# Redesigning a Nanobody Interface Against Ecaj_0351

## The starting design

The target is Ecaj_0351, a probable transcriptional regulatory protein from Anaplasmataceae; the sequence may be one domain of it.

Target sequence: MAGHSQFANIKHRKGAQDAKRAQRFTKLIREIIVSAKQGLPDPEFNSRLRSAIIAAKKENLPKDRIDAAIKSATGNTQSDNYEEVVYEGYGPGNIALMIQTLTNNRNRTAAELRHALSKYNGKLGESGSVSFLFNHVGVIAYKAASIDNFDSLFNIAIELQALDVEETTQDESQEKMYYVTCNVQDFGNVRDQLFNKFSDAEFSRLFWKPSDILKIEDEEIQKKISSLMDLLENNDDVQYIDSNFTFC

The binder is a nanobody, numbered sequentially along the chain.

Starting binder sequence: QVQLQESGGGSVQAGGSLKLSCAASGRTFSFYFMGWFRQAPGQDREFVATITWRGATLYADSVKGRFTISRDNAKNTGYLQMNSLKPEDTAVYYCAAGSEGGTPLSKNYAYWGQGTQVTVSS

Backbone model:
Amino acid sequence: MAGHSQFANIKHRKGAQDAKRAQRFTKLIREIIVSAKQGLPDPEFNSRLRSAIIAAKKENLPKDRIDAAIKSATGNTQSDNYEEVVYEGYGPGNIALMIQTLTNNRNRTAAELRHALSKYNGKLGESGSVSFLFNHVGVIAYKAASIDNFDSLFNIAIELQALDVEETTQDESQEKMYYVTCNVQDFGNVRDQLFNKFSDAEFSRLFWKPSDILKIEDEEIQKKISSLMDLLENNDDVQYIDSNFTFC
Amino acid sequence: QVQLQESGGGSVQAGGSLKLSCAASGRTFSFYFMGWFRQAPGQDREFVATITWRGATLYADSVKGRFTISRDNAKNTGYLQMNSLKPEDTAVYYCAAGSEGGTPLSKNYAYWGQGTQVTVSS
Repeated sequence: MAGHSQFANIKHRKGAQDAKRAQRFTKLIREIIVSAKQGLPDPEFNSRLRSAIIAAKKENLPKDRIDAAIKSATGNTQSDNYEEVVYEGYGPGNIALMIQTLTNNRNRTAAELRHALSKYNGKLGESGSVSFLFNHVGVIAYKAASIDNFDSLFNIAIELQALDVEETTQDESQEKMYYVTCNVQDFGNVRDQLFNKFSDAEFSRLFWKPSDILKIEDEEIQKKISSLMDLLENNDDVQYIDSNFTFC
Repeated sequence: QVQLQESGGGSVQAGGSLKLSCAASGRTFSFYFMGWFRQAPGQDREFVATITWRGATLYADSVKGRFTISRDNAKNTGYLQMNSLKPEDTAVYYCAAGSEGGTPLSKNYAYWGQGTQVTVSS
């Protein structure tokens, strides 16, 4: 049995690279636009924007696309007026879902998510319906191989008053990972200080960390979950999907 | 948790100078953005200056060339040197610290001091 992990679904699902690449760029561009609108369009003075640019460069989004996204954030177009909306629901096997979106049309997004959930025996819930099953935290993830000394990481995490540092193995890659979790209000600082000490993280983001893990054994339910997650990730409005399941 | 305490406020004639201090306690201050905001009676809170943990600075247009923000990370203290003070600079000055978002926006600062009064008489 794969090791239990509250981080089992923290990363995006893998699929056909070319088909997912264009959609991945769309989502990275939205994060840049939203981040630049919330503050100065200068990454030196905008920690969220700096993180969005780093993530985009890691995915090989061209610099001219990044620069264009930042520039468009200072414009007055309604098509770039995204808002953050977190949708909540249940999936097959009573898995809980927290769906982070950046949307310029809440009614369209809600209708699309409801349709996707209904197709796979899920249900879109009201705000608060499943969020009590999760803790909203910041996460900075490192490949264990990129960290010379776990104790060094642990000691600076304590100094930064992080909530936890966990070692776990990713099921798909079998790669050991270190996850530093922190309060949301400390996320930018913890990420920046860890970057200063240990270089670039594998990824970092805000995360709805499940309190308990629901183990799904039924293969037919597993297939429905996988299909639902793929459909949700194919929605341009969806940034991340956090859930409390693991397959066994 | 960071606790912030301002000091150095007071009364001064127009053209004079004051230096505000912001002492931090609790956590290592050196890794937060530190900013100064001010609020005059009947006005919204206004951005004054910010300094990043890397030392880059940004100022409101109304204070550029007259105010200098700095920090001494060894002492967990930030400073605002205010020169060529004008009656328009009269306000309660707040120190703030944060780790997210754009620095001119007060919502991006999680920790705030209680404020210190600066009064500039003509």

All structures here are predicted, and the binding outcomes are computational estimates from those modelled interfaces, not measurements.

The binder sits across two patches of the target. Its CDR2 covers a patch around Leu40, Glu44 and Phe45: Thr50, Thr52, Ala56 and Leu58 all contact Phe45. Its CDR1 and much of CDR3 face the other patch, from Gln161 to the stretch between Gln185 and Asn196. There, binder Arg27 forms a salt bridge with target Asp186, Trp53 of CDR2 rests on Asp192 and Asn196, and Ser99 and Glu100 reach the backbone of Gln185 and Gly188.

Each design below is compared with the baseline, the best design so far. Swaps join the baseline only when they are predicted to improve it.

## Arg27→Lys/Trp53→Phe

Arg27 in CDR1 hydrogen-bonds to target Gln161 and pairs with Asp186; Trp53 in CDR2 lies against Asp192 and Asn196. Replacing both is predicted to be tolerated, with no clear change, and the baseline stands. Lys27 keeps the salt bridge but loses the hydrogen bond, while Phe53 keeps only Asp192. Preserved charge and aromaticity probably explain the small effect.

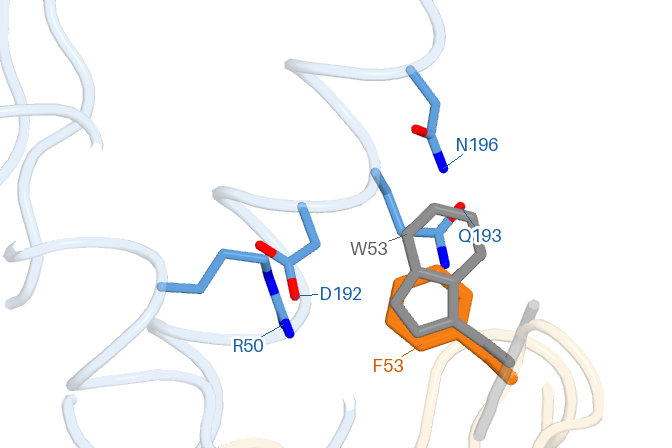
Close-up of Trp53→Phe, with the old side chain in gray, the new one in orange and target residues Arg50, Asp192, Gln193 and Asn196 in blue. Only one of the repeated predictions is pictured each time, with dashes for its possible hydrogen bonds; the discussion ignores those that don't recur across predictions.

## Phe33→Val/Thr50→Trp

Thr50 in CDR2 contacts target Phe45, and Phe33 in CDR1 grazes Glu44 and Phe45. This design is expected to be a weaker binder, so neither swap is kept. The model no longer places the binder with confidence, leaving no new contacts to read. Trp50 is much bulkier than threonine and may not fit, but the pair does not separate its effect from that of Val33.

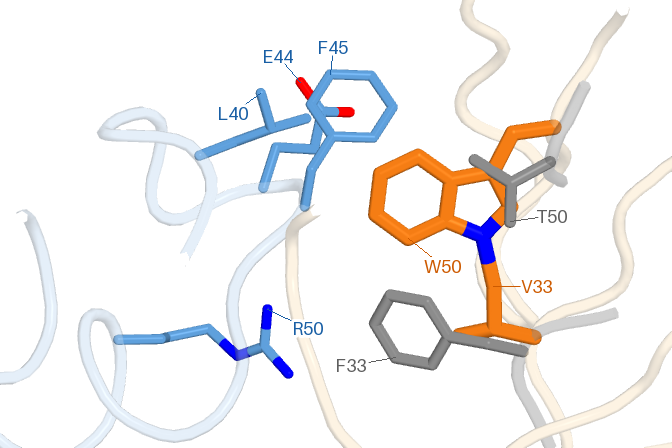
Close-up of Thr50→Trp and Phe33→Val near target residues Leu40, Glu44, Phe45 and Arg50.

## Leu105→Glu/Tyr111→Lys

Both residues are in CDR3. Leu105 lightly touches target Gln38 and Gly39, and Tyr111 hydrogen-bonds to Asp186. Binding is predicted to stay about level, and the baseline is unchanged. Glu105 still brushes Gln38, but Lys111 makes no steady contact. The Tyr111 hydrogen bond therefore seems to contribute little.

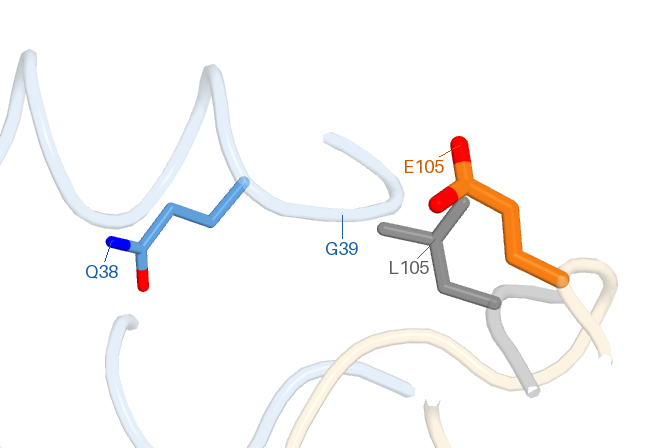
Close-up of Leu105→Glu near target residues Gln38 and Gly39.

## Phe31→Leu

Phe31 in CDR1 packs against target Gln193. Tested alone, the swap to leucine is computed to be neutral, and phenylalanine stays. Leu31 shifts to Leu160 and its backbone hydrogen-bonds to Asn189, while Arg27 loses its packing on Gln161. Leucine is still hydrophobic, which likely lets it substitute here.

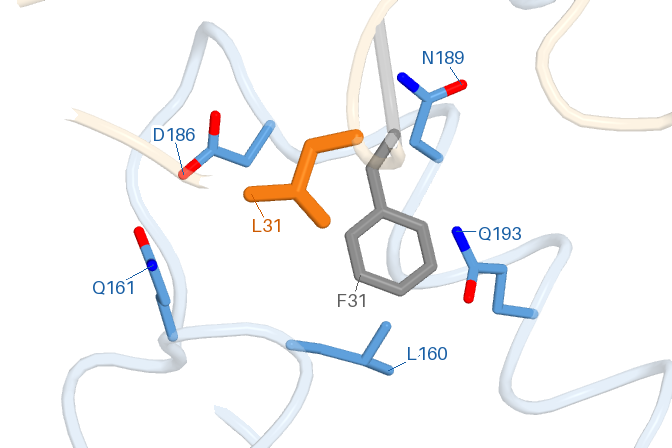
Close-up of Phe31→Leu, with the old binder laid onto the new pose, near target residues Leu160, Gln161, Asp186, Asn189 and Gln193.

## Ser99→Asp/Thr103→Val

In CDR3, the Ser99 side chain hydrogen-bonds to the backbone of target Gln185 and packs on Gly188 and Asn189; Thr103 skims Leu40 and Phe45. The double swap is predicted to be tolerated without a gain, and it is not carried forward. Asp99 loses the hydrogen bond and packs on Gln185, Asp186 and Asn189, while Val103 settles on Phe45. A better hydrophobic match at 103 may offset placing an acid beside Asp186.

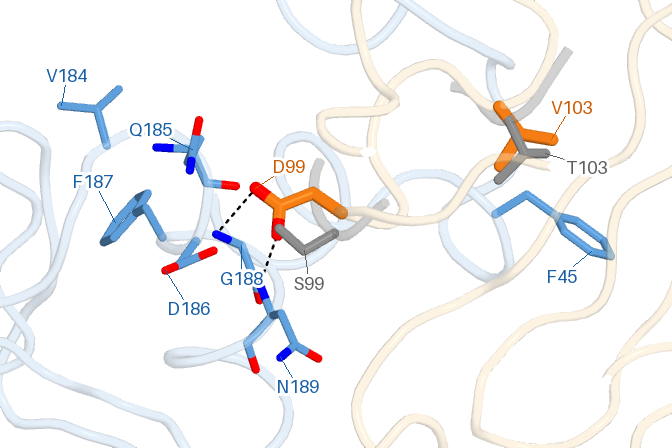
Close-up of Ser99→Asp and Thr103→Val near target residues Phe45, Val184, Gln185, Asp186, Phe187, Gly188 and Asn189.

## Leu58→Arg/Gly102→His

Leu58 in CDR2 packs on target Leu40 and Phe45, and Gly102 in CDR3 lightly touches Phe45 and Asn46. Together the swaps are predicted to diminish binding, and the baseline holds. No reliable pose emerges. A charged arginine is a poor match for the hydrophobic Leu40 and Phe45, a plausible cause, although His102 could share the blame.

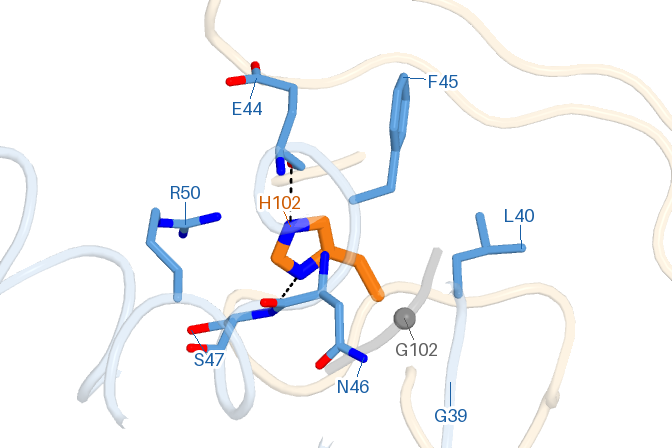
Close-up of Gly102→His near target residues Gly39, Leu40, Glu44, Phe45, Asn46, Ser47 and Arg50.

## Ser99→Val/Tyr111→Asp

Ser99 again offers its hydrogen bond to the Gln185 backbone, and Tyr111 its bond to target Asp186. Removing both leaves predicted binding essentially where it was, so the baseline remains. Val99 keeps only its packing on Asn189, Asp111 has no steady contact, and Glu100 loses its bond to the Gly188 backbone. These polar contacts appear to add little in this setting.

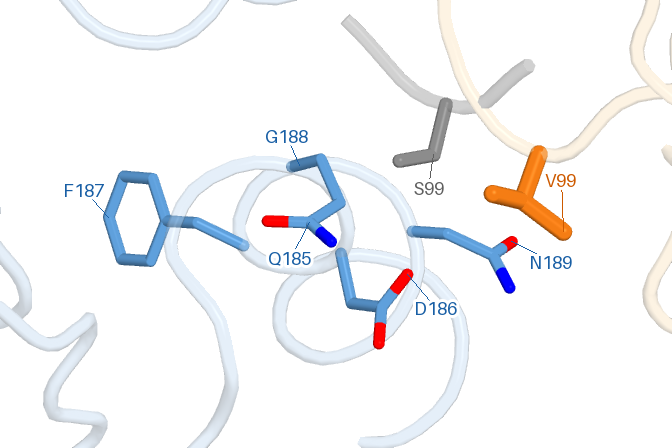
Close-up of Ser99→Val near target residues Gln185, Asp186, Phe187, Gly188 and Asn189.

## Phe31→Val/Glu100→Phe

Phe31 packs on target Gln193, while the Glu100 side chain in CDR3 hydrogen-bonds to the backbone of Gly188. The outcome is a predicted loss, and both swaps are dropped. The pose is too uncertain to show replacement contacts. Phe100 cannot make the side-chain hydrogen bond that glutamate does, which may matter, but Val31 changes at the same time.

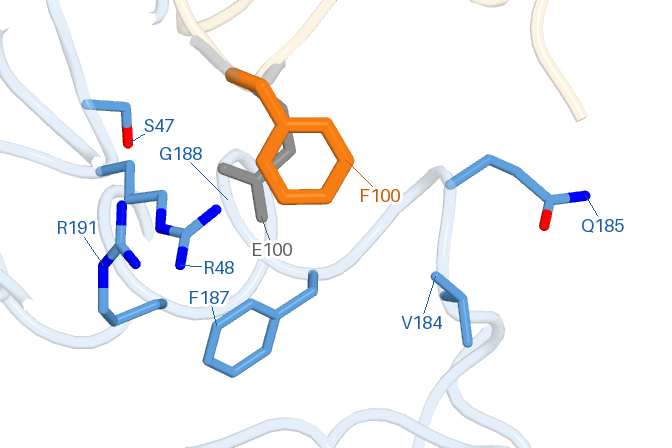
Close-up of Glu100→Phe near target residues Ser47, Arg48, Val184, Gln185, Phe187, Gly188 and Arg191.

## Thr57→Ser/Thr103→Leu

Both threonines make only light contact with target Phe45, and Thr103 also grazes Leu40. Changing them is computed to be unfavorable, and the baseline persists. The binder is no longer placed confidently. Leu103 may be too large for its spot, but the contacts do not settle which swap is responsible.

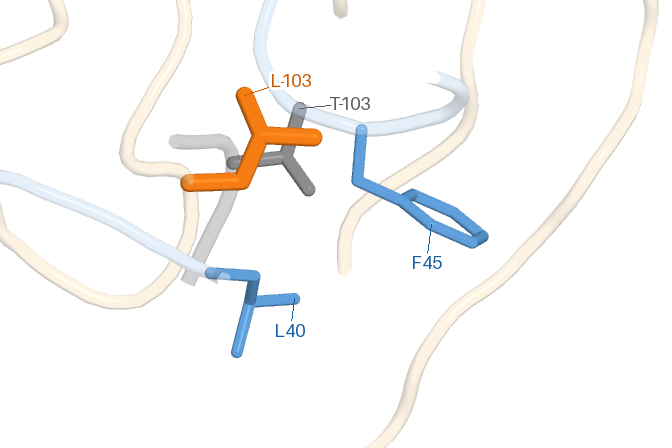
Close-up of Thr103→Leu near target residues Leu40 and Phe45.

## Gly102→Asn/Asn108→Asp

Both positions lie in CDR3. Gly102 lightly touches target Phe45 and Asn46, and Asn108 skims Gln38. This pair brings a large predicted gain, and both swaps enter the baseline. Asn102 hydrogen-bonds to and packs on Asn46, whereas Asp108 has no steady contact. Elsewhere, Thr52 bonds to Glu44, Ser99 to Asp186 and Glu100 to Ser47, while Tyr111 loses its bond to Asp186. The new polar side chain at 102 is the likelier contributor, though the pair is never split.

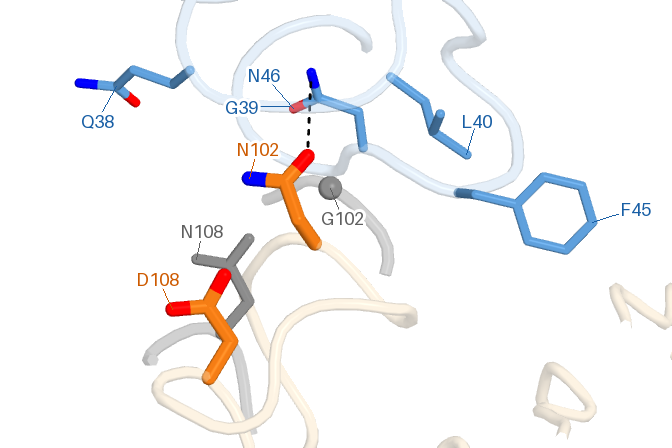
Close-up of Gly102→Asn and Asn108→Asp near target residues Gln38, Gly39, Leu40, Phe45 and Asn46.

## Leu58→Lys/Gly101→Ile

In the new baseline, Leu58 packs on target Phe45 and Gly101 hydrogen-bonds through its backbone to Ser47. Swapping both is predicted to be severely damaging, and neither is retained. Confidence in the pose is lost. Lysine brings charge to a hydrophobic contact, and isoleucine adds bulk where glycine has no side chain; either could be at fault.

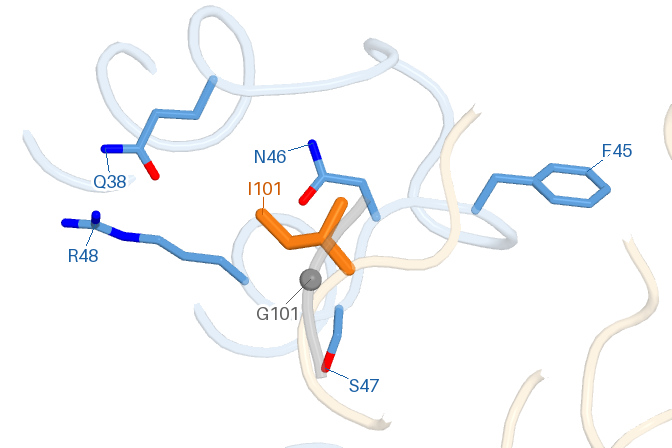
Close-up of Gly101→Ile near target residues Gln38, Phe45, Asn46, Ser47 and Arg48.

## Thr57→Trp/Glu100→Asp

Thr57 barely meets target Phe45. Glu100 is busier: it hydrogen-bonds to Ser47, to the backbone of Gly188 and, through its own backbone, to Gln185. The double swap is predicted to make no clear difference, so the baseline stays. Trp57 still only grazes Phe45, and Asp100 keeps the Ser47 bond and packs on Gly188. Thr50 loses its packing on Phe45. The added bulk at 57 apparently earns little contact.

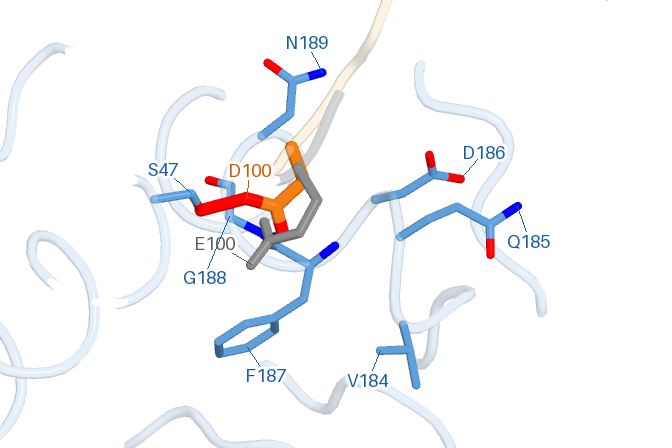
Close-up of Glu100→Asp, from the design that also carries Thr57→Trp, near target residues Ser47, Val184, Gln185, Asp186, Phe187, Gly188 and Asn189.

## Glu100→Asp

Here the same CDR3 swap is made alone, starting from the same Glu100 contacts with target Ser47, Gln185 and Gly188. It is predicted to be advantageous, and Asp100 joins the baseline. Its side chain keeps the hydrogen bonds to Ser47 and the Gly188 backbone, though the contacts with Gln185 go. Aspartate keeps the charge on a shorter side chain, which may suit this site better.

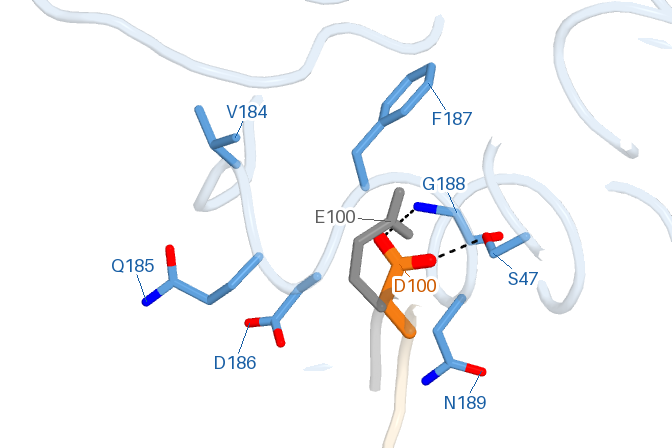
Close-up of Glu100→Asp as a single swap near target residues Ser47, Val184, Gln185, Asp186, Phe187, Gly188 and Asn189.

## Thr28→Tyr/Pro104→Tyr

Thr28 in CDR1 has no steady target contact, and Pro104 in CDR3 packs on target Leu40. Introducing two tyrosines causes a large predicted loss, and both are rejected. Yet contacts increase: Tyr28 reaches Ile158, Glu159, Leu160 and Gln161, and Tyr104 hydrogen-bonds to the Leu40 backbone. Arg27 loses its contacts with Gln161, and Phe31 its packing on Glu159. These changes do not clearly explain so large a drop.

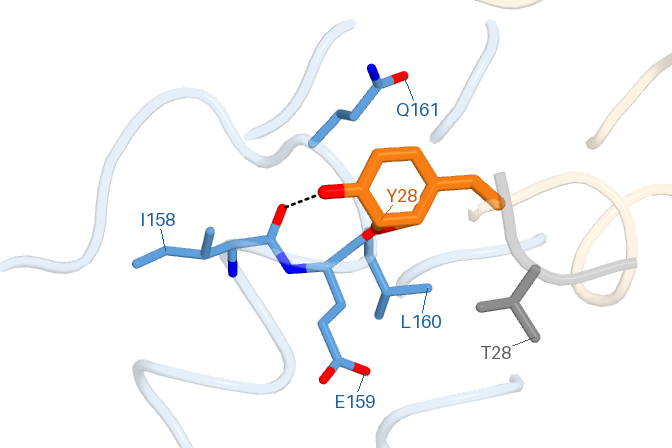
Close-up of Thr28→Tyr near target residues Ile158, Glu159, Leu160 and Gln161.

## Leu58→Ser/Ser99→Arg

Leu58 packs on target Phe45, and Ser99 hydrogen-bonds to Asp186 while packing on Asn189. The combination is expected to be a far weaker binder and is set aside. Arg99 gains a salt bridge with Asp186 and a hydrogen bond to Gln161; Ser58 still meets Phe45, but Phe31 loses its backbone bond to Asn189. The smaller, polar Ser58 probably gives a poorer hydrophobic contact.

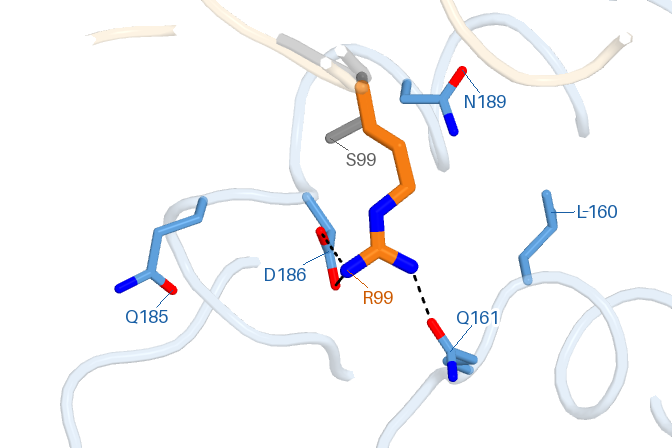
Close-up of Ser99→Arg, from the design that also carries Leu58→Ser, near target residues Leu160, Gln161, Gln185, Asp186 and Asn189.

## Arg54→Lys/Ser99→Arg

Arg54 in CDR2 only grazes target Glu44, and Ser99 has the same contacts as before. This pairing is predicted to boost binding, and both swaps are carried forward. Lys54 makes no steady contact. Arg99 forms a salt bridge with Asp186 and hydrogen-bonds to Gln161, Asn189 and the Leu160 backbone. Opposite charge at Asp186 is the likely benefit, though Lys54 cannot be excluded as a contributor.

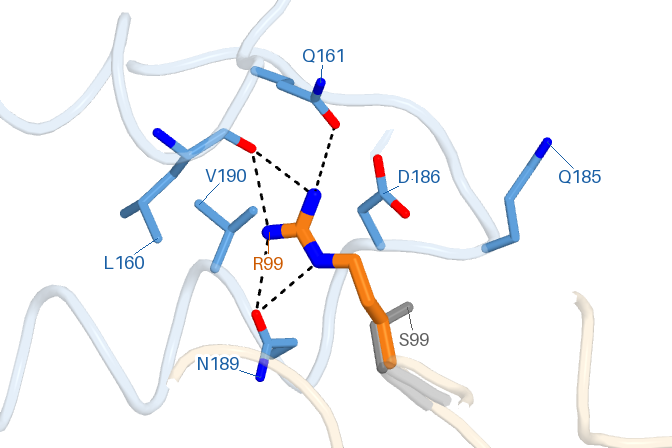
Close-up of Ser99→Arg, from the design that also carries Arg54→Lys, near target residues Leu160, Gln161, Gln185, Asp186, Asn189 and Val190.

## Phe31→Tyr/Leu58→Ser

Phe31 now packs on target Glu159, Leu160 and Gln193, with a backbone hydrogen bond to Asn189; Leu58 packs on Leu40 and Phe45. Altering both is predicted to be strongly damaging, and the baseline is kept. No dependable pose remains. Loss of hydrophobic surface at 58 is a reasonable suspect, but Tyr31 is not tested separately.

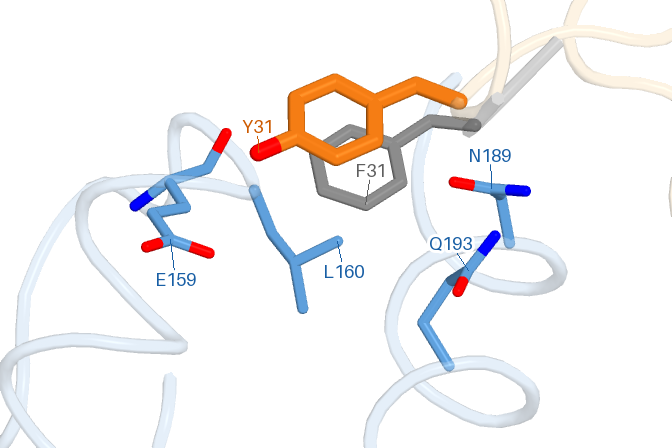
Close-up of Phe31→Tyr, with the variant laid onto the earlier design's pose, near target residues Glu159, Leu160, Asn189 and Gln193.

## The final design

The best design carries Arg54→Lys, Ser99→Arg, Glu100→Asp, Gly102→Asn and Asn108→Asp. It is predicted to bind far better than the starting design, with a confidently modelled interface.

Final binder sequence: QVQLQESGGGSVQAGGSLKLSCAASGRTFSFYFMGWFRQAPGQDREFVATITWKGATLYADSVKGRFTISRDNAKNTGYLQMNSLKPEDTAVYYCAAGRDGNTPLSKDYAYWGQGTQVTVSS

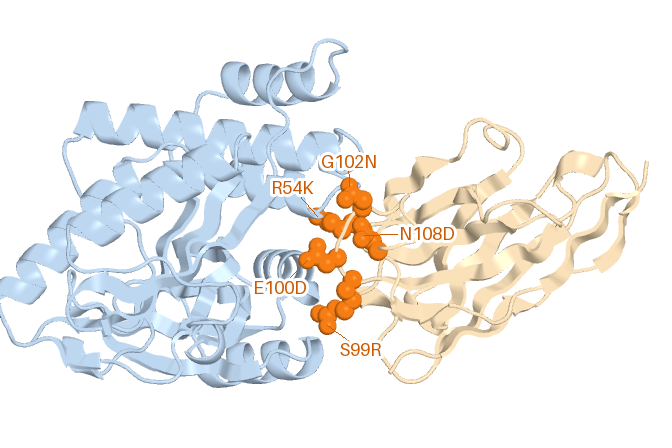
The whole final complex, with the target in pale blue, the binder in pale orange and the side chains that differ from the start as orange spheres.

## What this target wants from a binder

The predictions favor a hydrophobic CDR2 contact with target Leu40 and Phe45. Leu58 is central: arginine, lysine and serine there all appear in losing designs, though always with a second swap. Small residues at 50 and 56 accompany this contact, and the one test of tryptophan at 50 belongs to a losing pair.

In CDR3, position 99 tolerates varied side chains, but a positive charge facing target Asp186 looks best, provided Leu58 is kept. Position 100 favors a short acid that reaches Ser47 and Gly188; this is the clearest lesson, because Asp100 gains on its own. Asparagine at 102 suits Asn46, with the caveat that it arrives alongside Asp108. Gly101 and Pro104 are best left alone, since bulkier replacements occur only in losing pairs.

In CDR1, position 31 wants a hydrophobic side chain against Leu160 and its neighbors; leucine is tolerated in place of phenylalanine. Tyr111's hydrogen bond to Asp186 seems dispensable. The main things to avoid are charge or lost hydrophobic surface at 58 and unproven bulk near Phe45. Extra contacts alone are no guarantee, as the double-tyrosine design shows.